Engineer: How does a small helical binder grip a surface that mixes charged side chains with small nonpolar ones, when water competes for every polar contact? The target is a bacterial L-rhamnose mutarotase.

Target sequence: MARLYYALDLKDDAEAIAEYERWHRPENVWPEIVASIRASGIEQMEIFRTGNRLVMAVQVPDDYDVSATRGSDAKTQAWEQLMDRYQQRLPWSEAGQKWVPMRRIFSLTEALDAKSLSC

Starting minibinder, 66 residues: SRLSEEEIERTLNAYAAVIFQVEDRLEREGSDSARRALDRAKRDYSKFAKEYPEAAEEFERWLEEQ

Backbone model:
């Protein structure tokens, strides 16, 4: 199992933030979106917020192909258009990119293993 | 609150579609990850179907006729 992390912002507006969170309550998210996430092979997805900054944490199997193009059906496009009302692109995002992948810069396990190997 | 009949049907259809997609993946790959994905998809469907057993039975009959 691998973990992937992505960043995105919300518009820094209390109403936009509240509406975004309401859409992500389990009773409000569209079932087609939940199904699409499962069909892609994602095992778990969580979104966290602090201020207007979001972090999305995704758990995927080790054989997951992060480069594979996911299907973009009409329902998914409609959901993304709805989310556009509340989201704000990060300044360094590329054209067509919303969620920006985050690079891991520290791992305790790797640090501990490096100490063991240098013995 | 309760889901409408339309919302129930949308959810049943969406969750069943995942089962079919993952079954196809399992046939192609035969991997442990595909098998675990199938188990999760079946649990998701079954859990929802237990909340709406009559709608699930009607959906399953409709599906067999297709």
């Amino acid at each position: 199992m691998a973990r992937l992390y992505y960043a995105l912002d919300l518009k820094d507006d209390a109403e936009a933030i509240a509406e975004y969170e309401r859409w992500h309550r389990p009773e409000n998210v569209w079932p087609e979106i939940v199904a699409s996430i499962r069909a892609s092979g994602i095992e778990q997805m969580e979104i966290f917020r602090t201020g207007n900054r979001l972090v999305m944490a995704v758990q995927v199997p080790d054989d997951y192909d992060v480069s594979a193009t996911r299907g973009s059906d009409a329902k998914t496009q409609a959901w993304e258009q709805l989310m556009d009302r509340y989201q704000q692109r990060l300044p360094w995002s590329e054209a067509g990119q919303k969620w920006v992948p985050m690079r891991r810069i520290f791992s305790l396990t790797e640090a501990l293993d490096a100490k063991s190997l240098s013995c | 609150s309760r889901l409408s009949e339309e919302e129930i049907e949308r959810t049943l259809n969406a969750y069943a579609a995942v089962i079919f997609q993952v079954e196809d993946r399992l046939e192609r790959e035969g991997s442990d990850s595909a098998r675990r994905a199938l188990d999760r998809a079946k649990r998701d469907y079954s859990k929802f179907a237990k909340e709406y057993p009559e709608a699930a039975e009607e959906f399953e009959r409709w599906l067999e006729e297709q």

Analyst: It has to match both shape and charge. All structures here are computed, as is every verdict on whether a change helps, harms or preserves binding; nothing is measured. The starting design, our first baseline, cannot be placed reliably on the target.

Engineer: What does Arg10→Lys do, in the binder's first helix?

Analyst: Arg10 has no dependable contacts to go by. The mutant is inferior by the score. Its placement is also uncertain, so the structures offer no explanation.

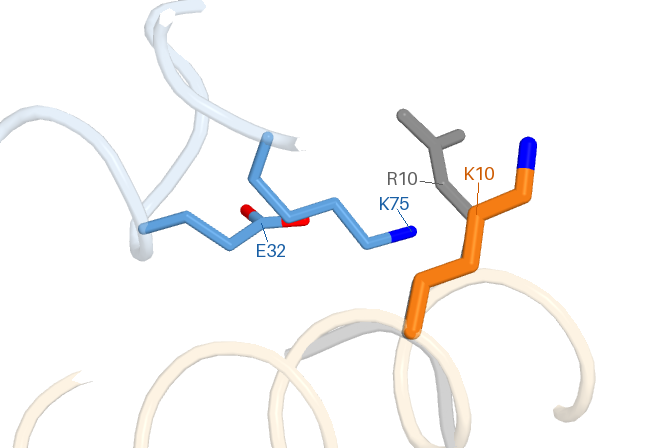
Arg10→Lys with target Glu32 and Lys75, the old binder superimposed on the new pose; old side chains are gray, new ones orange and target residues blue. The close-ups each come from a single predicted structure, whose polar contacts are dashed; only those that persist from model to model count as bonds in the text.

Engineer: And Glu7→Gln, in the same helix?

Analyst: Glu7 likewise has no defined partner. Predicted affinity is higher, and this becomes the baseline. Gln7 grazes target Glu27, so removing a negative charge may relieve repulsion there.

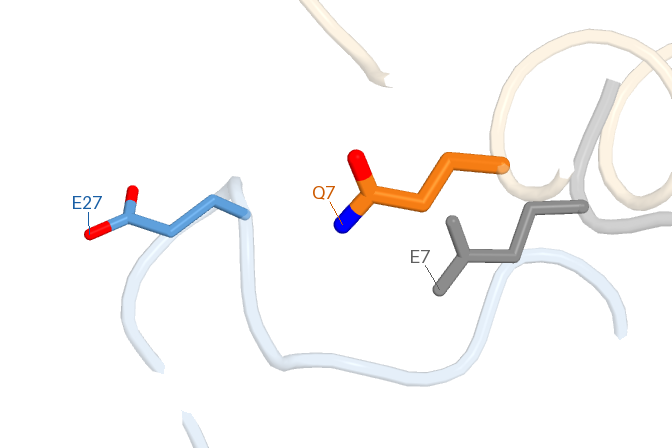
Binder change Glu7→Gln near target Glu27.

Engineer: What about Arg25→Val, further along that helix?

Analyst: Arg25 only brushes target Ala39. The mutant is far inferior by the score, and its position becomes uncertain. So light a contact hardly explains that, though valine's branched side chain may suit the helix less well.

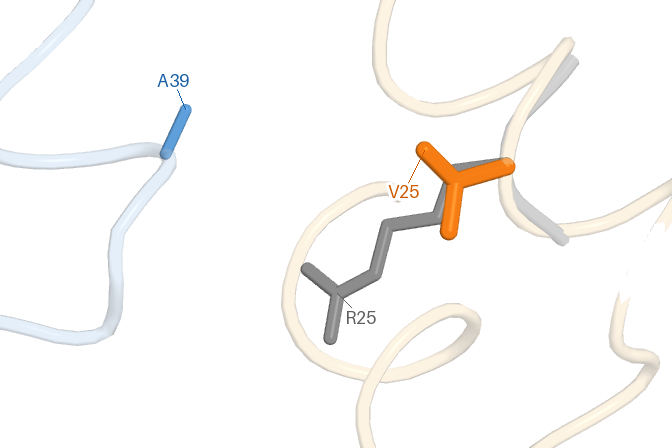
Binder change Arg25→Val near target Ala39.

Engineer: In the second helix, how does Arg40→Tyr fare?

Analyst: Arg40 hydrogen-bonds to the backbone of target Arg38, rests on Gly41 and forms a salt bridge with Glu43. Predicted affinity rises, so tyrosine stays. It lies against target Arg38 and Glu43, while binder Arg36 takes over the salt bridge and binder Ser33 meets target Pro61. The ring probably supplies a broad packing surface without costing the charge pairing.

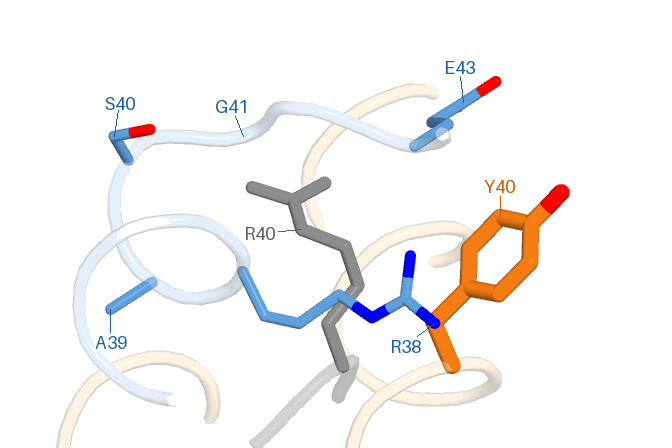
Binder change Arg40→Tyr with target Arg38, Ala39, Gly41 and Glu43.

Engineer: What happens with Arg36→Gln?

Analyst: Arg36 holds that bridge to target Glu43. Predicted affinity is much lower. Gln36 makes only glancing contact with Glu43, and a new contact between binder Arg10 and target Glu32 does not compensate. A neutral amide apparently cannot replace the positive charge.

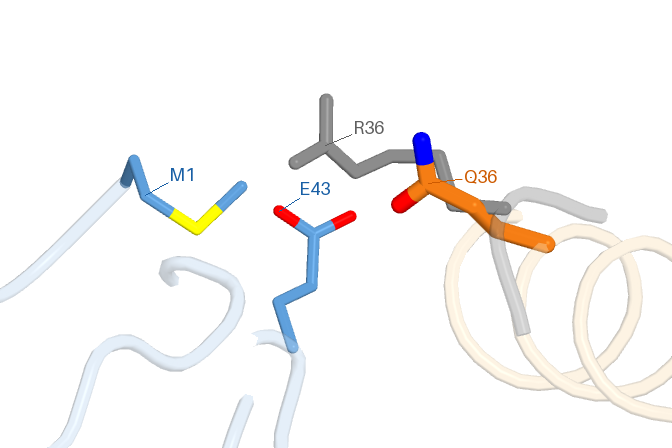
Binder change Arg36→Gln with target Met1 and Glu43.

Engineer: And Ala41→Leu, also in the second helix?

Analyst: Ala41 has no consistent contact with the target. The mutant is superior by the score and becomes the baseline. Leu41 reaches target Ala35 and Ala39, plausibly covering a nonpolar patch that alanine is too short to reach.

The binder also shifts. Its Gln7 hydrogen-bonds to the backbone of target Glu27, and its Arg10 lies against target Trp30 and Glu32. Binder Val18 leaves target Ala39, and binder Ser33 leaves target Pro61 and Asp63, so the gain may reflect the whole rearrangement.

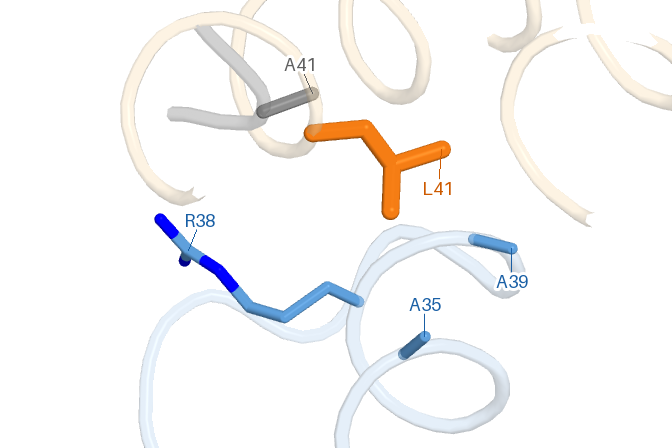
Binder change Ala41→Leu with target Ala35, Arg38 and Ala39.

Engineer: What about Arg36→Gln together with Tyr40→Thr?

Analyst: In this pose, Arg36 rests on target Pro61 and pairs with Asp63. Tyr40 covers target Arg38, Gly41, Ile42 and Glu43, hydrogen-bonding to the last. By the score, the pair is far inferior. Gln36 has no lasting contact, Thr40 just skims target Arg38, and binder Arg43 and Asp44 lose their proximity to that arginine. Losing the charge and losing the ring could both matter; this mutant cannot separate them.

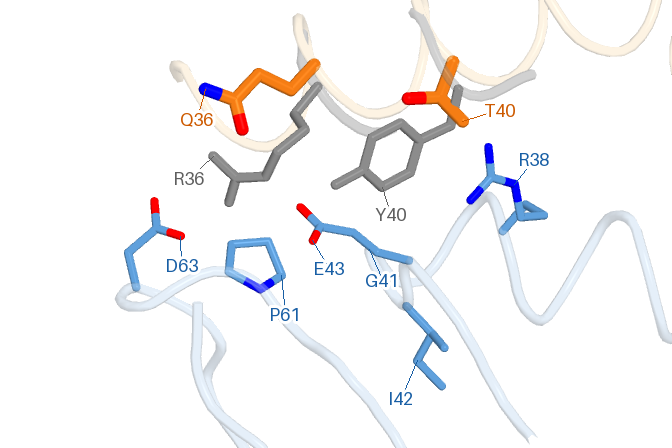
Binder changes Tyr40→Thr and Arg36→Gln with target Arg38, Gly41, Ile42, Glu43, Pro61 and Asp63.

Engineer: And Leu41→Ala with Asp44→Asn?

Analyst: Leu41 covers target Ala35 and Ala39, while Asp44 lies against target Arg38 in a salt bridge. Predicted affinity is far lower, with no reliable placement. Alanine at 41 was already the poorer choice, and neutralizing Asp44 may add to the loss, but their shares are unknown.

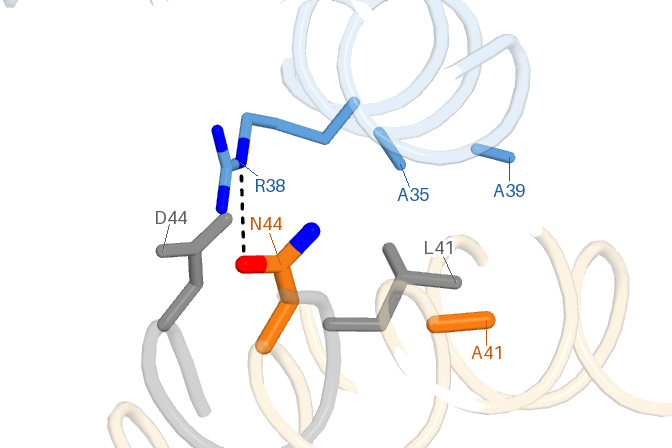
Binder changes Leu41→Ala and Asp44→Asn with target Ala35, Arg38 and Ala39.

Engineer: What does Ala37→Pro do?

Analyst: Ala37, in the second helix, sits against target Ala39. This mutant is far inferior by the score and has no settled pose. Proline lacks the backbone hydrogen a helix needs for its hydrogen bonds, so it probably distorts this contact segment.

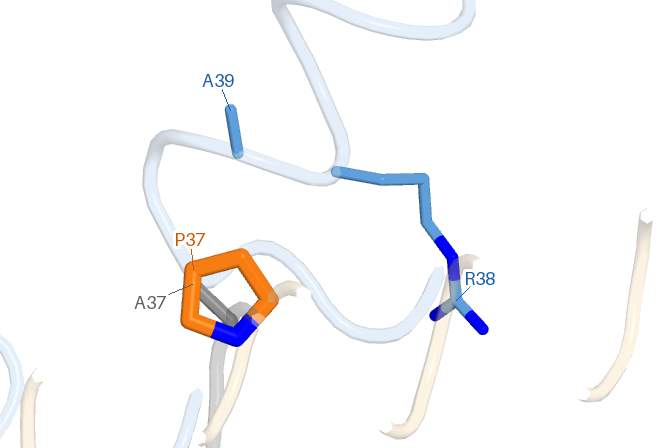
Binder change Ala37→Pro near target Arg38 and Ala39.

Engineer: How about Arg36→Glu?

Analyst: Arg36 still touches target Pro61 and pairs with Asp63. Predicted affinity drops sharply, and the binder's position is unresolved. Glutamate would put a negative charge beside Asp63. Taken with the glutamine mutants, this suggests a need for positive charge.

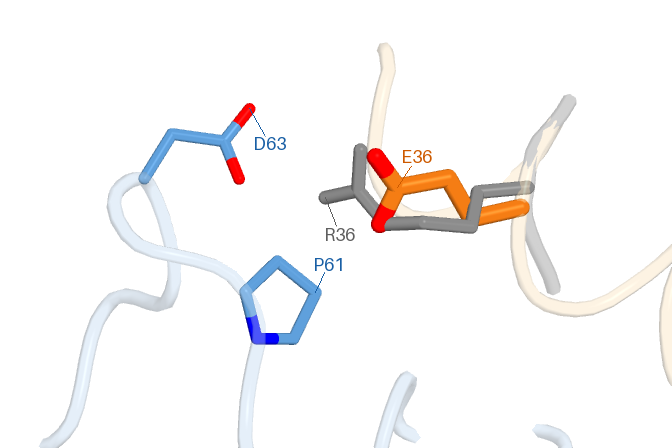
Binder change Arg36→Glu near target Pro61 and Asp63.

Engineer: Back in the first helix, what of Val18→Ala?

Analyst: Val18 leans on target Ala35. The mutant is superior by the score and is carried forward. Ala18 keeps that contact and binder Leu41 gains one with target Arg38, although binder Gln7 loses its hydrogen bond. Alanine favors helices, and its smaller size may let the surfaces settle together.

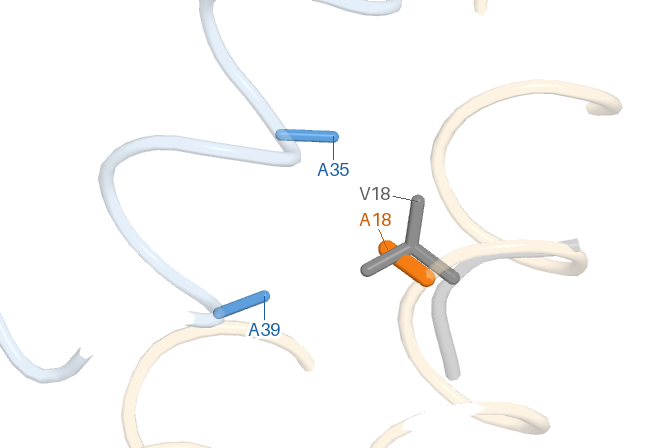
Binder change Val18→Ala with target Ala35 and Ala39.

Engineer: And Val22→Thr combined with Asp32→Pro?

Analyst: Val22, in the first helix, contacts target Ala39; Asp32, early in the second, is just within reach of target Asp63. Predicted affinity is higher, and both changes join the baseline. Thr22 only grazes Ala39, and Pro32 has no steady partner.

Binder Gln7 regains its bond to target Glu27. Meanwhile binder Ala18 loosens from target Ala35, Leu41 from target Arg38, and Arg25 loses a hydrogen bond to the backbone of target Ala39. The contacts do not clearly explain the gain. Removing an acid near Asp63 may help, and helix starts tolerate proline, but neither change can be credited alone.

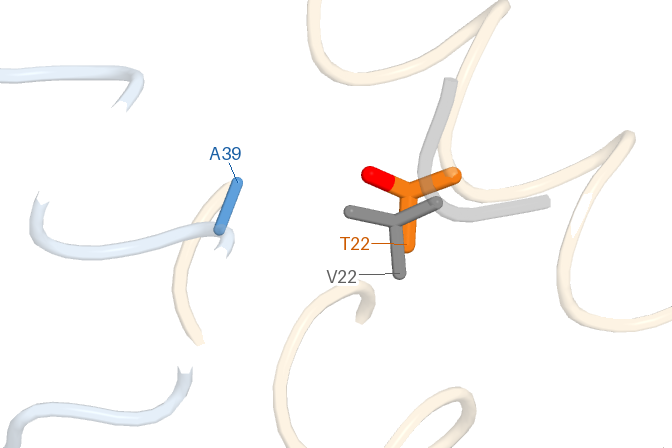
Val22→Thr, one of the paired binder changes, near target Ala39.

Engineer: What follows from Arg10→Glu?

Analyst: Arg10 lies along target Trp30, Pro31 and Glu32, forming a salt bridge with Glu32 despite the nearby positive Lys75. Predicted affinity is much lower. The binder shifts, and Glu10 holds no stable contact. Repulsion from Glu32 is a likely cause. Lysine also fared worse, though in an uncertain pose, so arginine's shape may matter alongside its charge.

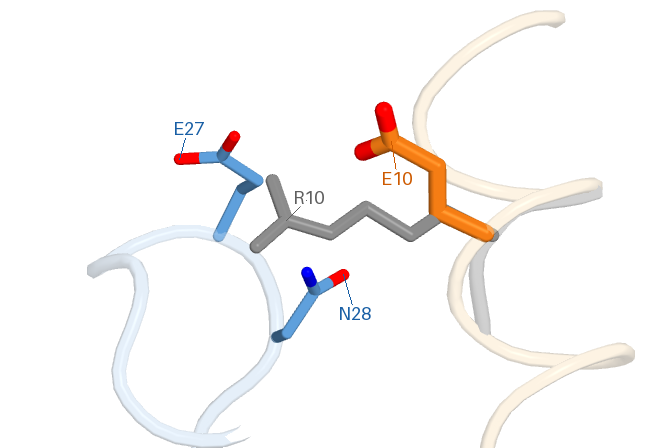
Arg10→Glu with target Glu27 and Asn28, the old binder superimposed on the new pose.

Engineer: What about Asp44→Trp, in the second helix?

Analyst: Asp44 has its salt bridge and packing with target Arg38. The score rates this mutant far inferior. Trp44 finds no lasting partner. Binder Ala18, Arg25 and Ser33 regain contacts, but binder Leu3 and Gln7 leave target Glu27, and binder Arg36 leaves target Pro61. Bulk seems a poor substitute for the charge pair.

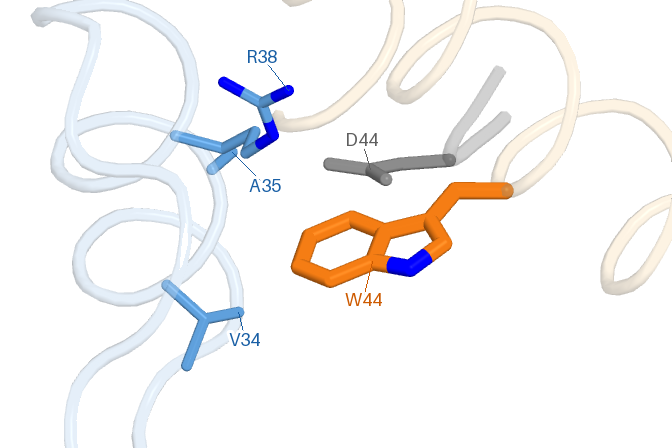
Binder change Asp44→Trp with target Val34, Ala35 and Arg38.

Engineer: And Ala18→Pro?

Analyst: Ala18 now touches target Ala35 only lightly. Predicted affinity is far lower, and no trustworthy pose emerges. Since both valine and alanine allow a defined complex, proline probably does its damage by kinking the first helix.

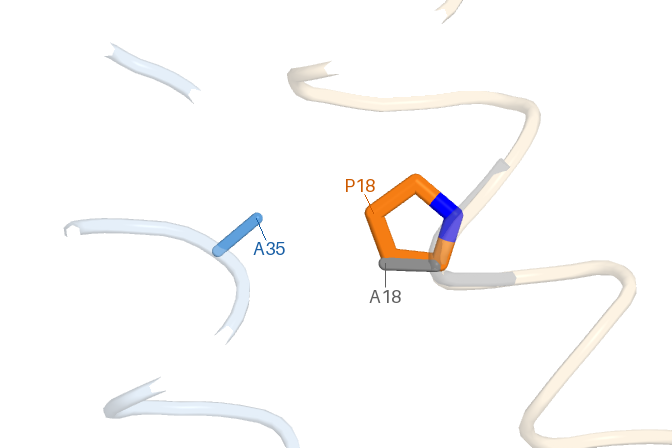
Binder change Ala18→Pro near target Ala35.

Engineer: How does Ala14→Gly compare?

Analyst: Ala14, also in the first helix, nestles against target Pro31 and Glu32. By the score the mutant is far inferior, and its placement is uncertain. Glycine removes the contacting methyl group and makes the backbone more flexible; either could be responsible.

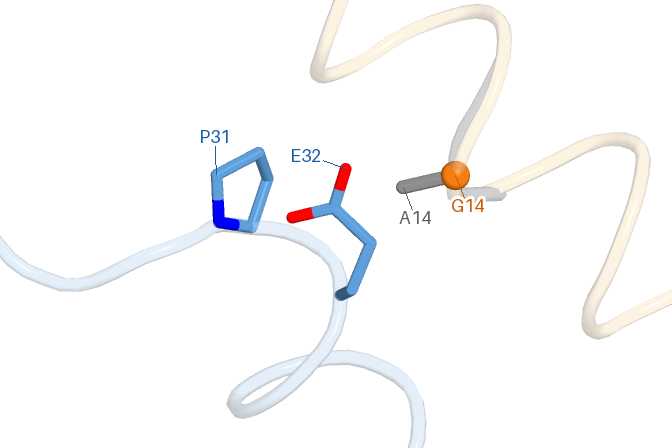
Binder change Ala14→Gly near target Pro31 and Glu32.

Engineer: What does Ala37→Asp do?

Analyst: Ala37 still rests against target Ala39. Predicted affinity falls steeply, again without a dependable pose. Aspartate would press a charge against a nonpolar surface and, like proline, is a poorer helix former. The position seems to prefer a small, neutral residue that supports the helix.

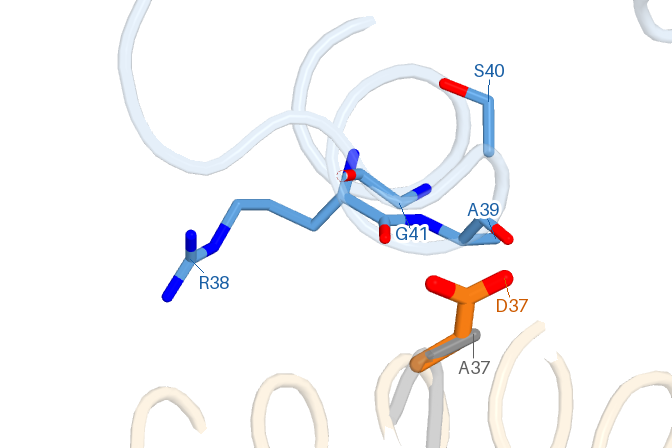
Binder change Ala37→Asp near target Arg38, Ala39, Ser40 and Gly41.

Engineer: Which design is best overall?

Analyst: The one carrying Glu7→Gln, Val18→Ala, Val22→Thr, Asp32→Pro, Arg40→Tyr and Ala41→Leu. It is far superior to the start by the score, and its interface is predicted with confidence, though real binding is unknown.

Final sequence: SRLSEEQIERTLNAYAAAIFQTEDRLEREGSPSARRALDYLKRDYSKFAKEYPEAAEEFERWLEEQ

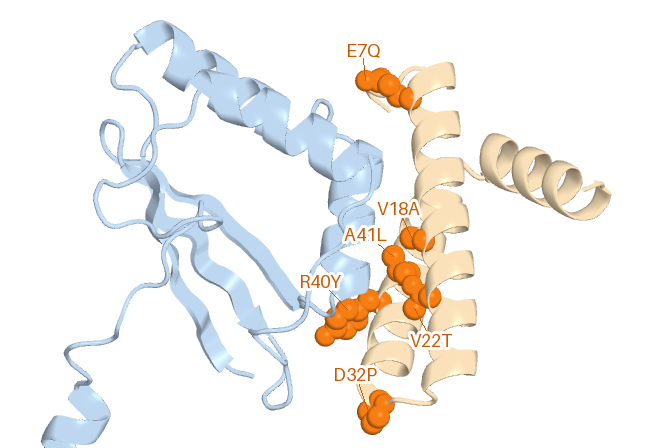
The final complex, with the target pale blue, the binder pale orange and side chains that differ from the start as orange spheres.

Engineer: So what does this target want from a binder?

Analyst: The predictions favor a nonpolar center flanked by matched charges. On the binder's second helix, that means leucine at 41 over target Ala35 and Ala39, alanine at 37 against Ala39, and tyrosine at 40 across target Arg38, Gly41, Ile42 and Glu43. Around them, binder Arg36 pairs with target Asp63, and binder Asp44 with target Arg38.

On the first helix, they favor arginine at 10 for target Trp30 and Glu32, neutral glutamine at 7 beside target Glu27, and small alanines at 14 and 18. Binder Leu3 and Thr11 also touch the target, but no mutant tests them.

They disfavor acids at binder positions 7, 10, 36 and 37, losing the charge at 36, tryptophan at 44, valine at 25, and proline or glycine in the middle of the helices that face the target.